# Editing a nanobody against RecX

The target is the regulatory protein RecX from Gammaproteobacteria.

Target sequence: SADPKRWIRVTAPVLATCQALQQEGLSPELIERIFDEAQIDWFEHAFDTHQRRFANHPITDNKDKARQLRFLQYRGFNAEECFSAIERHQAQYKE

Starting nanobody, numbered sequentially along the chain: DVQLQASGGGSVQAGGSLRLSCVASQNIIGPYILGWYRQVPGSQRERVALIVYDYTEYAGSVEGRFTISRDNAKNSIYLQMNNLKPEDSAVYYCRAFADGDYWGQGTQVTVSS

Predicted structure:
């Protein structure tokens, strides 16, 4: 079959999961089908990825914000997804 | 970091049922490999079931008797265990893996004849 990851959007968590599934014995074709059929919500994925690292790290200034955005960018998320995750994070502390 | 809290274990007669629960401290609806493992003292931990999005897979010894599922709204993973046998007795651990590897503390299941 074709390269199973050529048309799949790759973020660091997706890549790690694909590699782990191969180690569990799943074929590249099955892994491709799993992700193709998943209809991934990339905005939720970005927020989940952010929270794993920064859930206990409120943004207190622009330097904090930039650091948390860069973390998501380096993991393969686009600008809209990164900003959405940050806004949701900030909303948790709005009260 | 994701913290996982497992519960639902207990003692039951052979043929009985138990439902294990595992609650995550954060949203786990991304590309996680979610699973249940079990371990008997002196043996290696073995995979019982996994779920990735809608895909599920089971160890041959539990297929048809156990069902893994999840409830994303409650950040929870479940293992429904039916027709339990004494050989199912073990500590059961939930696991969430993506680019980090997270384990629950375990919950004891004891099945008596």
């Amino acid at each position: 079959s074709a390269d199973p990851k050529r048309w799949i959007r790759v973020t660091a968590p997706v890549l790690a999961t694909c590699q782990a599934l191969q180690q569990e014995g799943l074929s590249p074709e099955l892994i491709e089908r799993i992700f193709d059929e998943a209809q991934i919500d990339w905005f939720e994925h970005a927020f989940d990825t952010h929270q794993r690292r920064f859930a206990n790290h409120p943004i207190t200034d622009n330097k904090d914000k930039a650091r948390q955005l860069r973390f998501l960018q380096y993991r393969g998320f686009n600008a809209e997804e990164c900003f959405s995750a940050i806004e949701r994070h900030q909303a948790q502390y709005k009260e | 970091d994701v913290q996982l809290q497992a519960s639902g274990g207990g003692s039951v007669q052979a043929g009985g049922s138990l439902r294990l629960s595992c609650v995550a401290s954060q949203n786990i609806i991304g590309p996680y490999i979610l699973g249940w493992y079990r371990q008997v003292p002196g043996s290696q931990r073995e995979r019982v079931a996994l779920i990735v999005y809608d895909y599920t897979e089971y160890a041959g010894s539990v297929e048809g008797r156990f069902t893994i599922s999840r409830d994303n709204a409650k950040n929870s993973i479940y293992l429904q265990m039916n027709n339990l046998k004494p050989e199912d007795s073990a500590v059961y651990y939930c696991r969430a893996f993506a680019d980090g590897d997270y384990w629950g503390q375990g919950t004891q299941v004891t099945v008596s004849s």

The structures and binding effects described here may be plausible, but all are computed, not measured.

## The CDR loops and the RecX helices

The first variant, Ala98Asn in CDR3, scores above the starting design. Alanine only grazes target Ala16 and Thr17, whereas the asparagine's backbone hydrogen-bonds to target Arg52. Binder Tyr37 and Arg47 also gain hydrogen bonds to target Glu24, so the benefit may be distributed. This variant becomes the baseline, the design on which further edits are made.

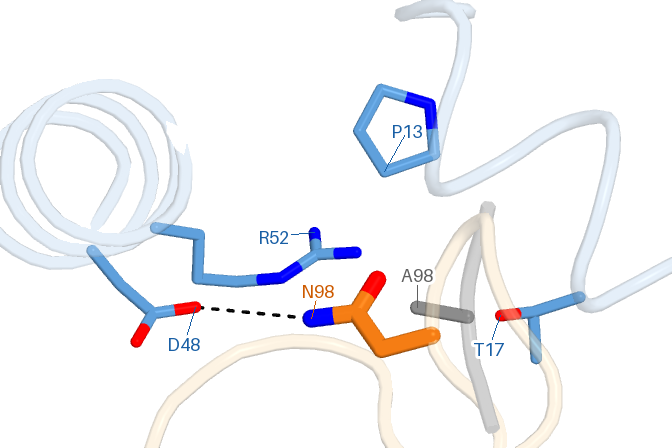
Ala98Asn is shown with the old side chain gray, the new one orange, and target Pro13, Thr17, Asp48 and Arg52 blue. Only one of the repeated predictions is pictured each time, with dashes for its possible hydrogen bonds; the description keeps to bonds found in a majority of the models.

Gly30Lys in CDR1 scores below the baseline. Glycine lies just against target His45 and Asp48, while lysine finds no lasting partner. Binder Asn98 also loses its backbone bond to target Arg52, which may explain the cost.

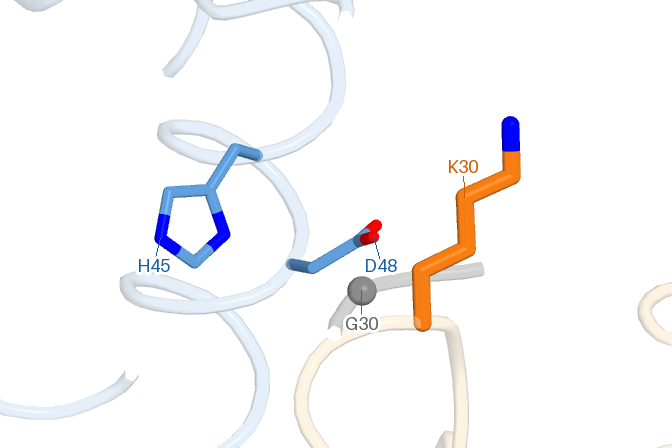
Gly30Lys is shown beside target His45 and Asp48.

Tyr55Trp in CDR2 is disfavored by the calculation. Both rings rest on target Leu30 and Ile34, so the extra bulk finds nothing new, while binder Tyr37 and Asn98 lose hydrogen bonds to the target.

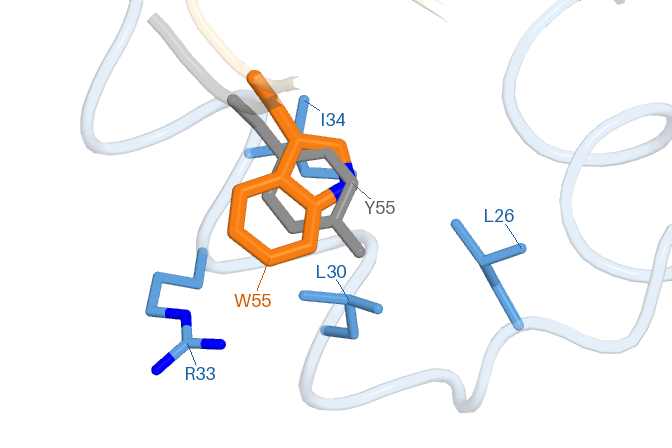
Tyr55Trp is shown with target Leu26, Leu30, Arg33 and Ile34.

Tyr53Ala, also in CDR2, scores below the baseline. Tyrosine covers target Phe35, Ala38 and Ile40, but alanine reaches only Ala38, probably leaving this hydrophobic patch less well buried.

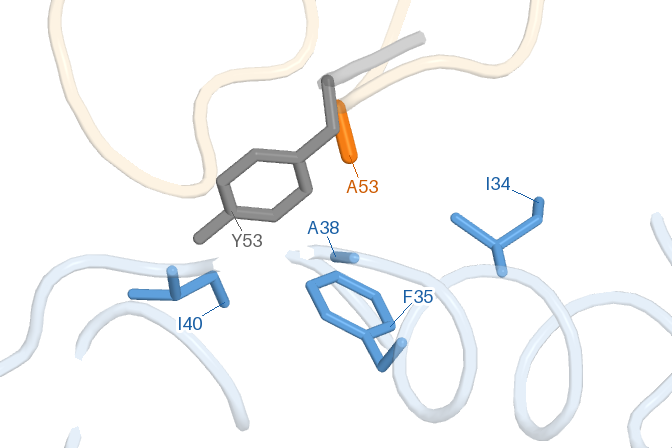
Tyr53Ala is shown with target Ile34, Phe35, Ala38 and Ile40.

Pro31Met in CDR1 with Asp54Thr in CDR2 is disfavored. Proline nestles among target Pro13, Val14, Phe35 and His45, its backbone hydrogen-bonded to Thr17. Methionine leaves this site for target Arg52. Neither residue at binder position 54 holds a contact, which points toward position 31 without isolating it.

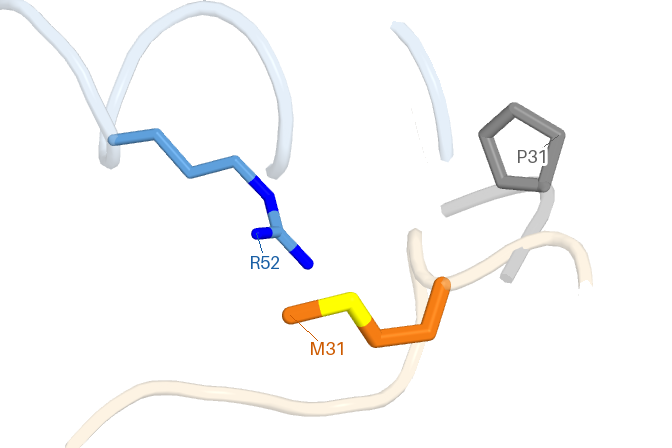
Pro31Met is shown near target Arg52, with the old binder laid onto the new pose.

Pairing Pro31Asp with Asp99Gln in CDR3 scores below the baseline. Binder Asp31 keeps the backbone bond to target Thr17 but loses proline's packing. Binder Gln99 rests against target Ala16 and, being neutral, cannot retain the salt bridge to target Arg75. Either loss could matter.

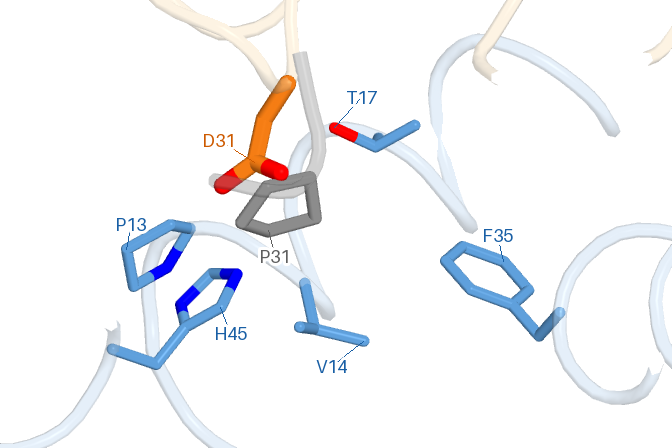
Pro31Asp is shown among target Pro13, Val14, Thr17, Phe35 and His45.

The calculation disfavors Tyr53Pro. Proline still meets target Phe35 and Ala38 but, like alanine, misses Ile40. This suggests that the patch needs the reach of a larger side chain.

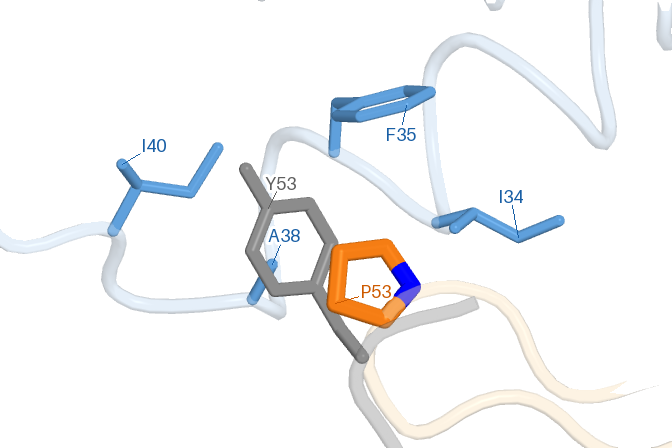
Tyr53Pro is shown with target Ile34, Phe35, Ala38 and Ile40.

## The target's arginines and hydrophobic patches

Asp99Glu scores above the baseline. The baseline's aspartate forms a salt bridge with target Arg75 alone, while glutamate also pairs with Arg52 and lies against Pro13. An extra methylene plausibly gives the same charge better reach and adds some nonpolar surface. Glu99 joins Asn98 in the baseline.

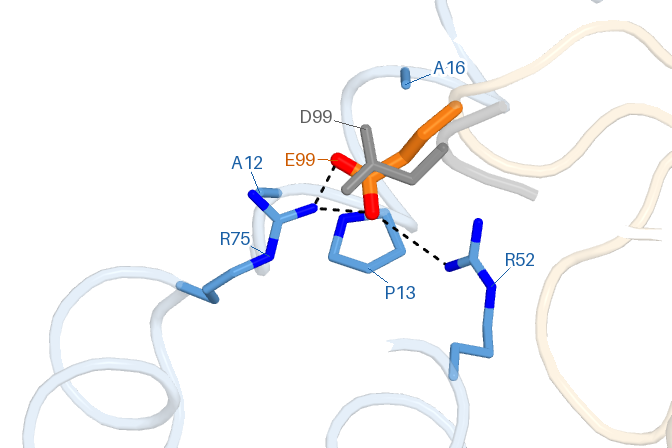
Asp99Glu is shown with target Ala12, Pro13, Ala16, Arg52 and Arg75.

Together, Pro31Asn and Tyr53Asp score far below the baseline. Both put polar groups where rings cover largely hydrophobic target surface. The variant has no reliable predicted placement on RecX, so contacts cannot explain the result or divide the blame.

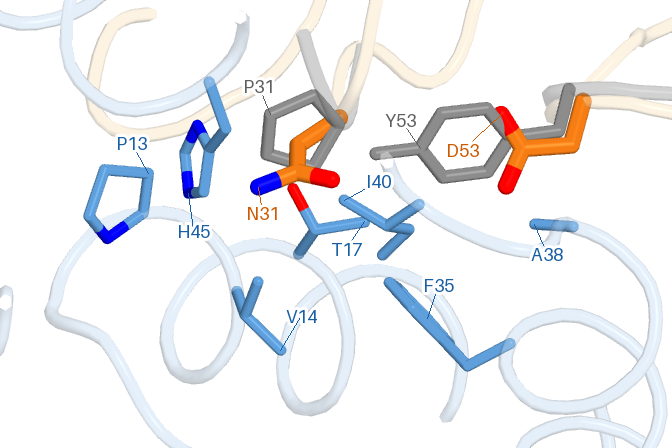
Pro31Asn and Tyr53Asp are laid onto the earlier design's pose, with target Pro13, Val14, Thr17, Phe35, Ala38, Ile40 and His45.

Phe97Gly in CDR3 is disfavored. The phenyl ring covers target Ala16 and Ala20, whereas glycine merely brushes Thr17. Binder Glu99 also loses its salt bridge to target Arg52. Small alanines leave room for a ring to lie against a helix, and glycine probably forfeits that fit while loosening the loop.

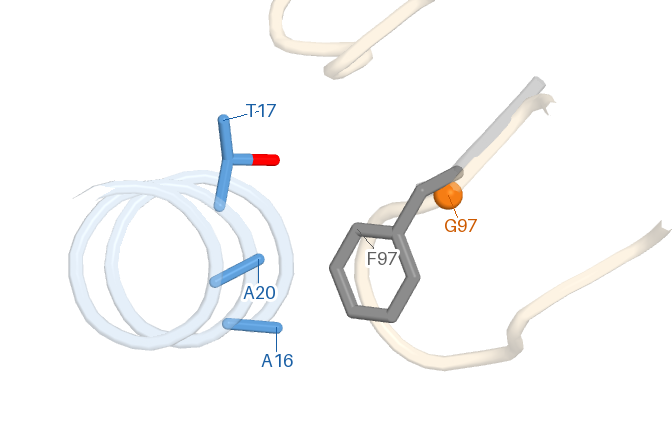
Phe97Gly is shown beside target Ala16, Thr17 and Ala20.

The variant carrying Pro31Thr and Asn98Trp is strongly disfavored. Threonine abandons proline's site and only skims target Arg52. Tryptophan leans on that arginine without asparagine's backbone hydrogen bond, and binder Glu99 no longer pairs with it. Both loops lose contacts, so either edit may be responsible.

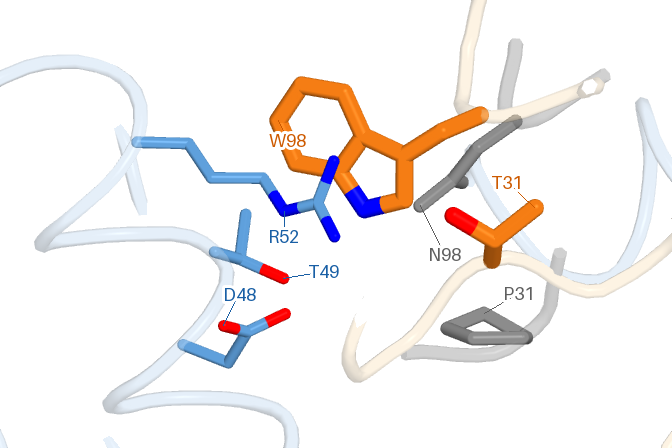
Pro31Thr and Asn98Trp are shown with target Asp48, Thr49 and Arg52, the old binder laid onto the new pose.

Tyr55Gln with Glu99Val scores far below the baseline. Glutamine leaves target Leu30, keeps Ile34 and meets Glu37 and Ala38, while valine cannot form glutamate's salt bridges. The whole binder shifts, and its Pro31 loses the backbone bond to target Thr17. The new contacts apparently fail to repay these losses.

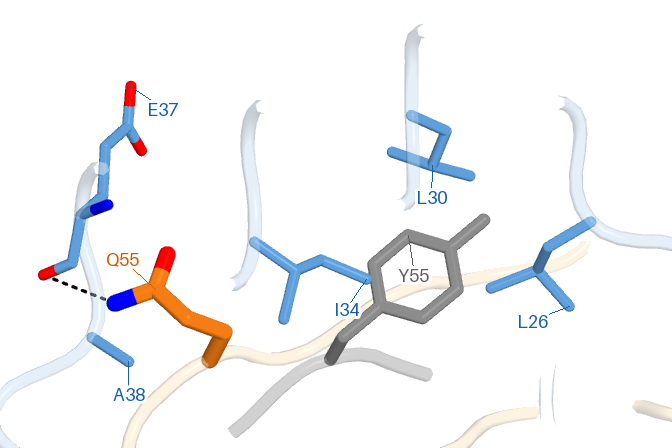
Tyr55Gln is shown with target Leu26, Leu30, Ile34, Glu37 and Ala38.

## CDR1 and CDR3 around target Asp48 and Arg52

The CDR1 pair Ile29Asn and Tyr32Trp is favored by the calculation. Binder position 29 stays at the fringe, near target Asp48, while tryptophan settles against target Arg52, which the baseline's tyrosine scarcely reaches. Binder Asn98 gains hydrogen bonds to target Thr17 and the Pro13 backbone, although binder Glu99 loses its bridge to Arg52. A broad aromatic ring suits arginine's flat, charged group, but neither edit is tested alone. Both enter the baseline.

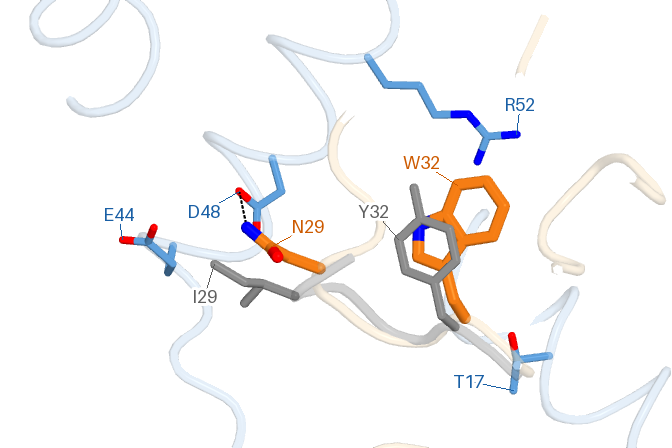
Tyr32Trp and Ile29Asn are shown with target Thr17, Glu44, Asp48 and Arg52.

Asn98Arg scores about level with the baseline. Asparagine's hydrogen bonds to target Pro13, Thr17 and Arg52 give way to a salt bridge with Asp48 and a hydrogen bond to Thr49. The new positive charge also sits close to target Arg52, so gains and costs may cancel. The baseline keeps Asn98.

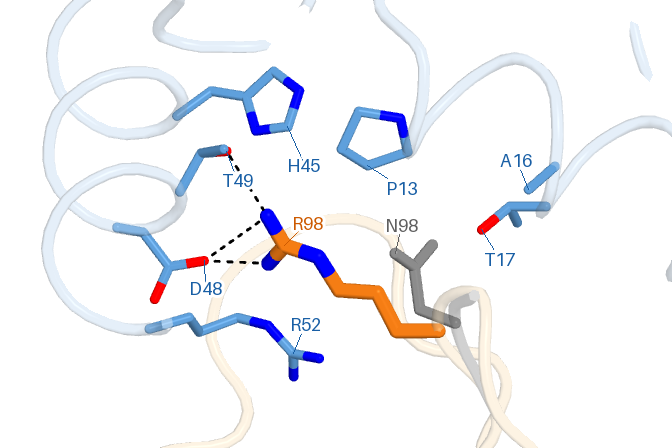
Asn98Arg is shown with target Pro13, Ala16, Thr17, His45, Asp48, Thr49 and Arg52.

The calculation strongly disfavors Gly30Leu combined with Glu99Asp. Leucine reaches target His45, where glycine has no steady contact, but neighboring binder Pro31 loses target Val14 and Phe35. Aspartate touches target Ala16 in place of Ala12 and Pro13, and the Arg75 salt bridge disappears. Added bulk may gain one contact at its neighbor's expense.

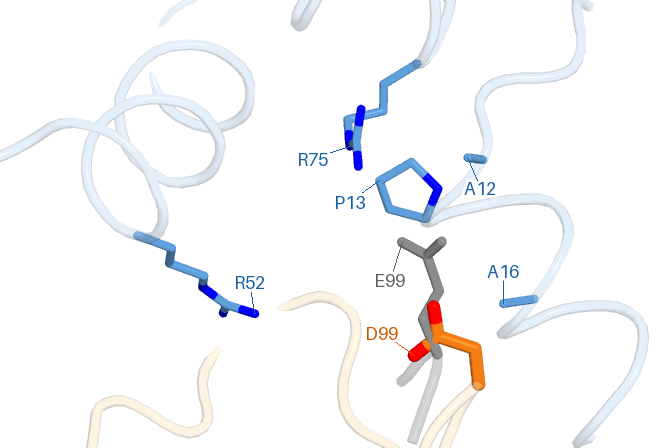
Glu99Asp is shown with target Ala12, Pro13, Ala16, Arg52 and Arg75.

## The center and edge of CDR2

Val52Tyr scores far below the baseline. Valine fits against target Leu21 and Ile34, whereas tyrosine leaves Leu21 and spreads over Thr17, Ile34, Phe35 and Ala38. Binder Pro31 loses target Pro13, Val14 and its bond to Thr17, suggesting that the large ring crowds CDR1 out of place.

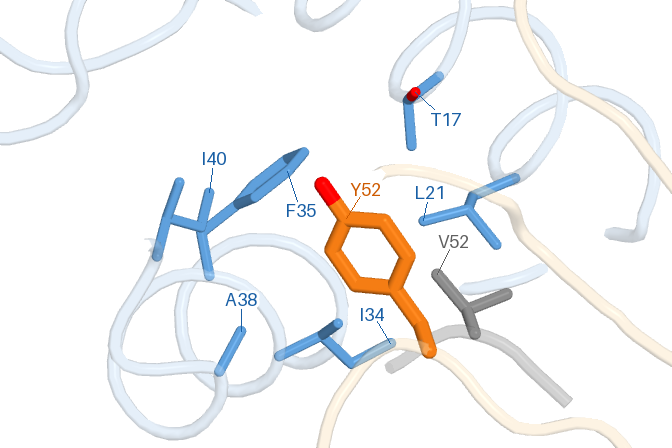
Val52Tyr is shown with target Thr17, Leu21, Ile34, Phe35, Ala38 and Ile40.

Glu57Gln is neither favored nor disfavored. Both side chains make only glancing contact with target Leu26, so this peripheral charge seems to matter little. The baseline retains Glu57.

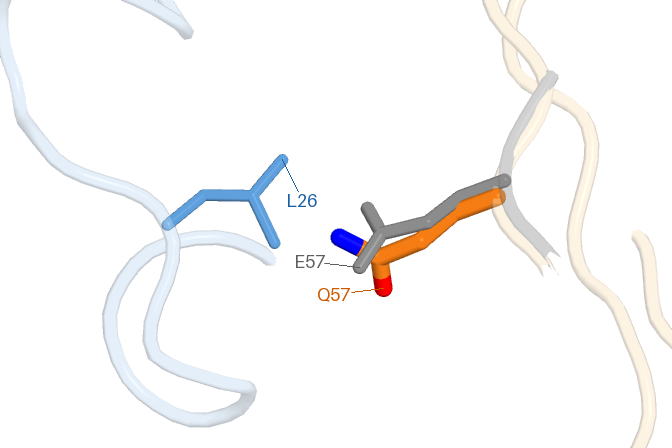
Glu57Gln is shown beside target Leu26.

## The surface around target Pro13

Pro31Asn alone scores about the same as the baseline. Asparagine preserves the packing against target Pro13, Val14 and His45 and the backbone bond to Thr17. New hydrogen bonds to Thr17 and the Pro13 backbone may offset the lost Phe35 contact. This casts suspicion on Tyr53Asp in the earlier pair, although the baseline has since changed. The binder keeps Pro31.

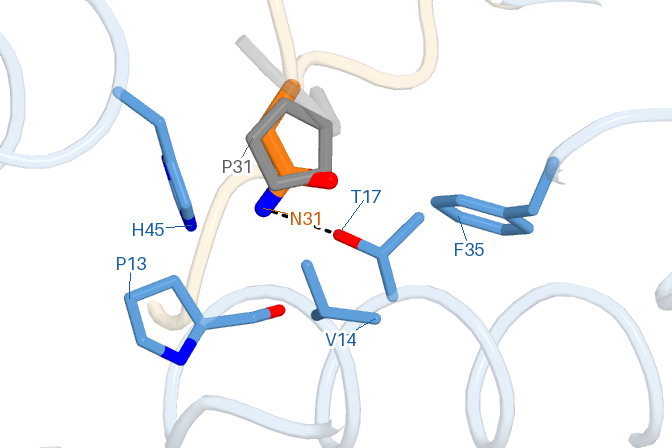
Pro31Asn is shown among target Pro13, Val14, Thr17, Phe35 and His45.

On its own, Glu99Asp scores below the baseline. Aspartate holds the salt bridge to target Arg75 but loses Ala12 and Pro13, and binder Asn98 loses its hydrogen bonds to target Arg52. Length therefore seems to matter as well as charge, and Glu99 stays. The drop is smaller than with Gly30Leu included, implying that leucine adds a cost in that pair.

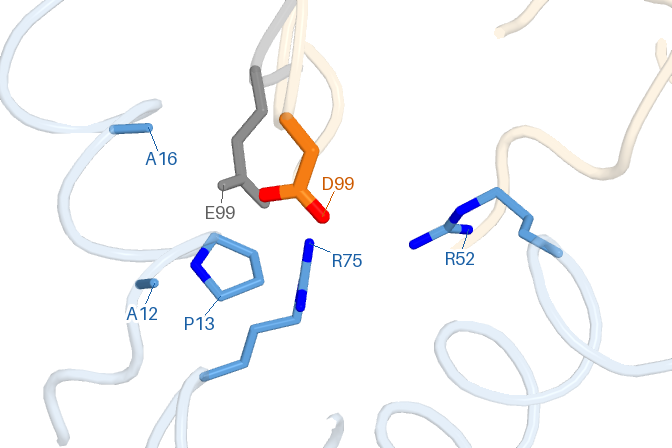
Glu99Asp is shown with target Ala12, Pro13, Ala16, Arg52 and Arg75.

## The whole interface

The best design carries Ile29Asn, Tyr32Trp, Ala98Asn and Asp99Glu. It scores far above the starting nanobody, and its interface is predicted with confidence.

Final sequence: DVQLQASGGGSVQAGGSLRLSCVASQNINGPWILGWYRQVPGSQRERVALIVYDYTEYAGSVEGRFTISRDNAKNSIYLQMNNLKPEDSAVYYCRAFNEGDYWGQGTQVTVSS

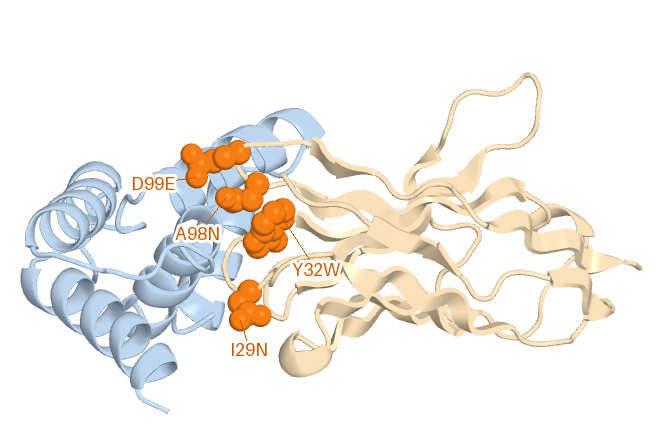
The final complex is shown with the target pale blue, the binder pale orange and the side chains that differ from the start as orange spheres.

The predictions favor a binder that covers RecX's hydrophobic helical surface with side chains of matching size: compact Val52 and aromatic Tyr53, Tyr55 and Phe97. Binder position 31 needs to stay seated by target Pro13, Val14 and His45 with its backbone bonded to Thr17, as proline and asparagine both can. Binder Ile33 adds packing, and binder Arg47 and Arg95 form salt bridges with target Glu24, though no edit tests these positions.

Near the target's arginines, the calculation favors glutamate at binder position 99, long enough to lie along target Pro13 while pairing with Arg75. It also favors a hydrogen-bonding residue at 98, where asparagine and arginine fare alike, and binder Trp32 against target Arg52, tested only alongside Asn29. The predictions argue against large side chains at binder position 30, extra bulk at 52 or 55, removing the aromatic rings at 53 or 97, and shortening the acid at 99. Neutralizing that acid is also disfavored, though only paired edits test it.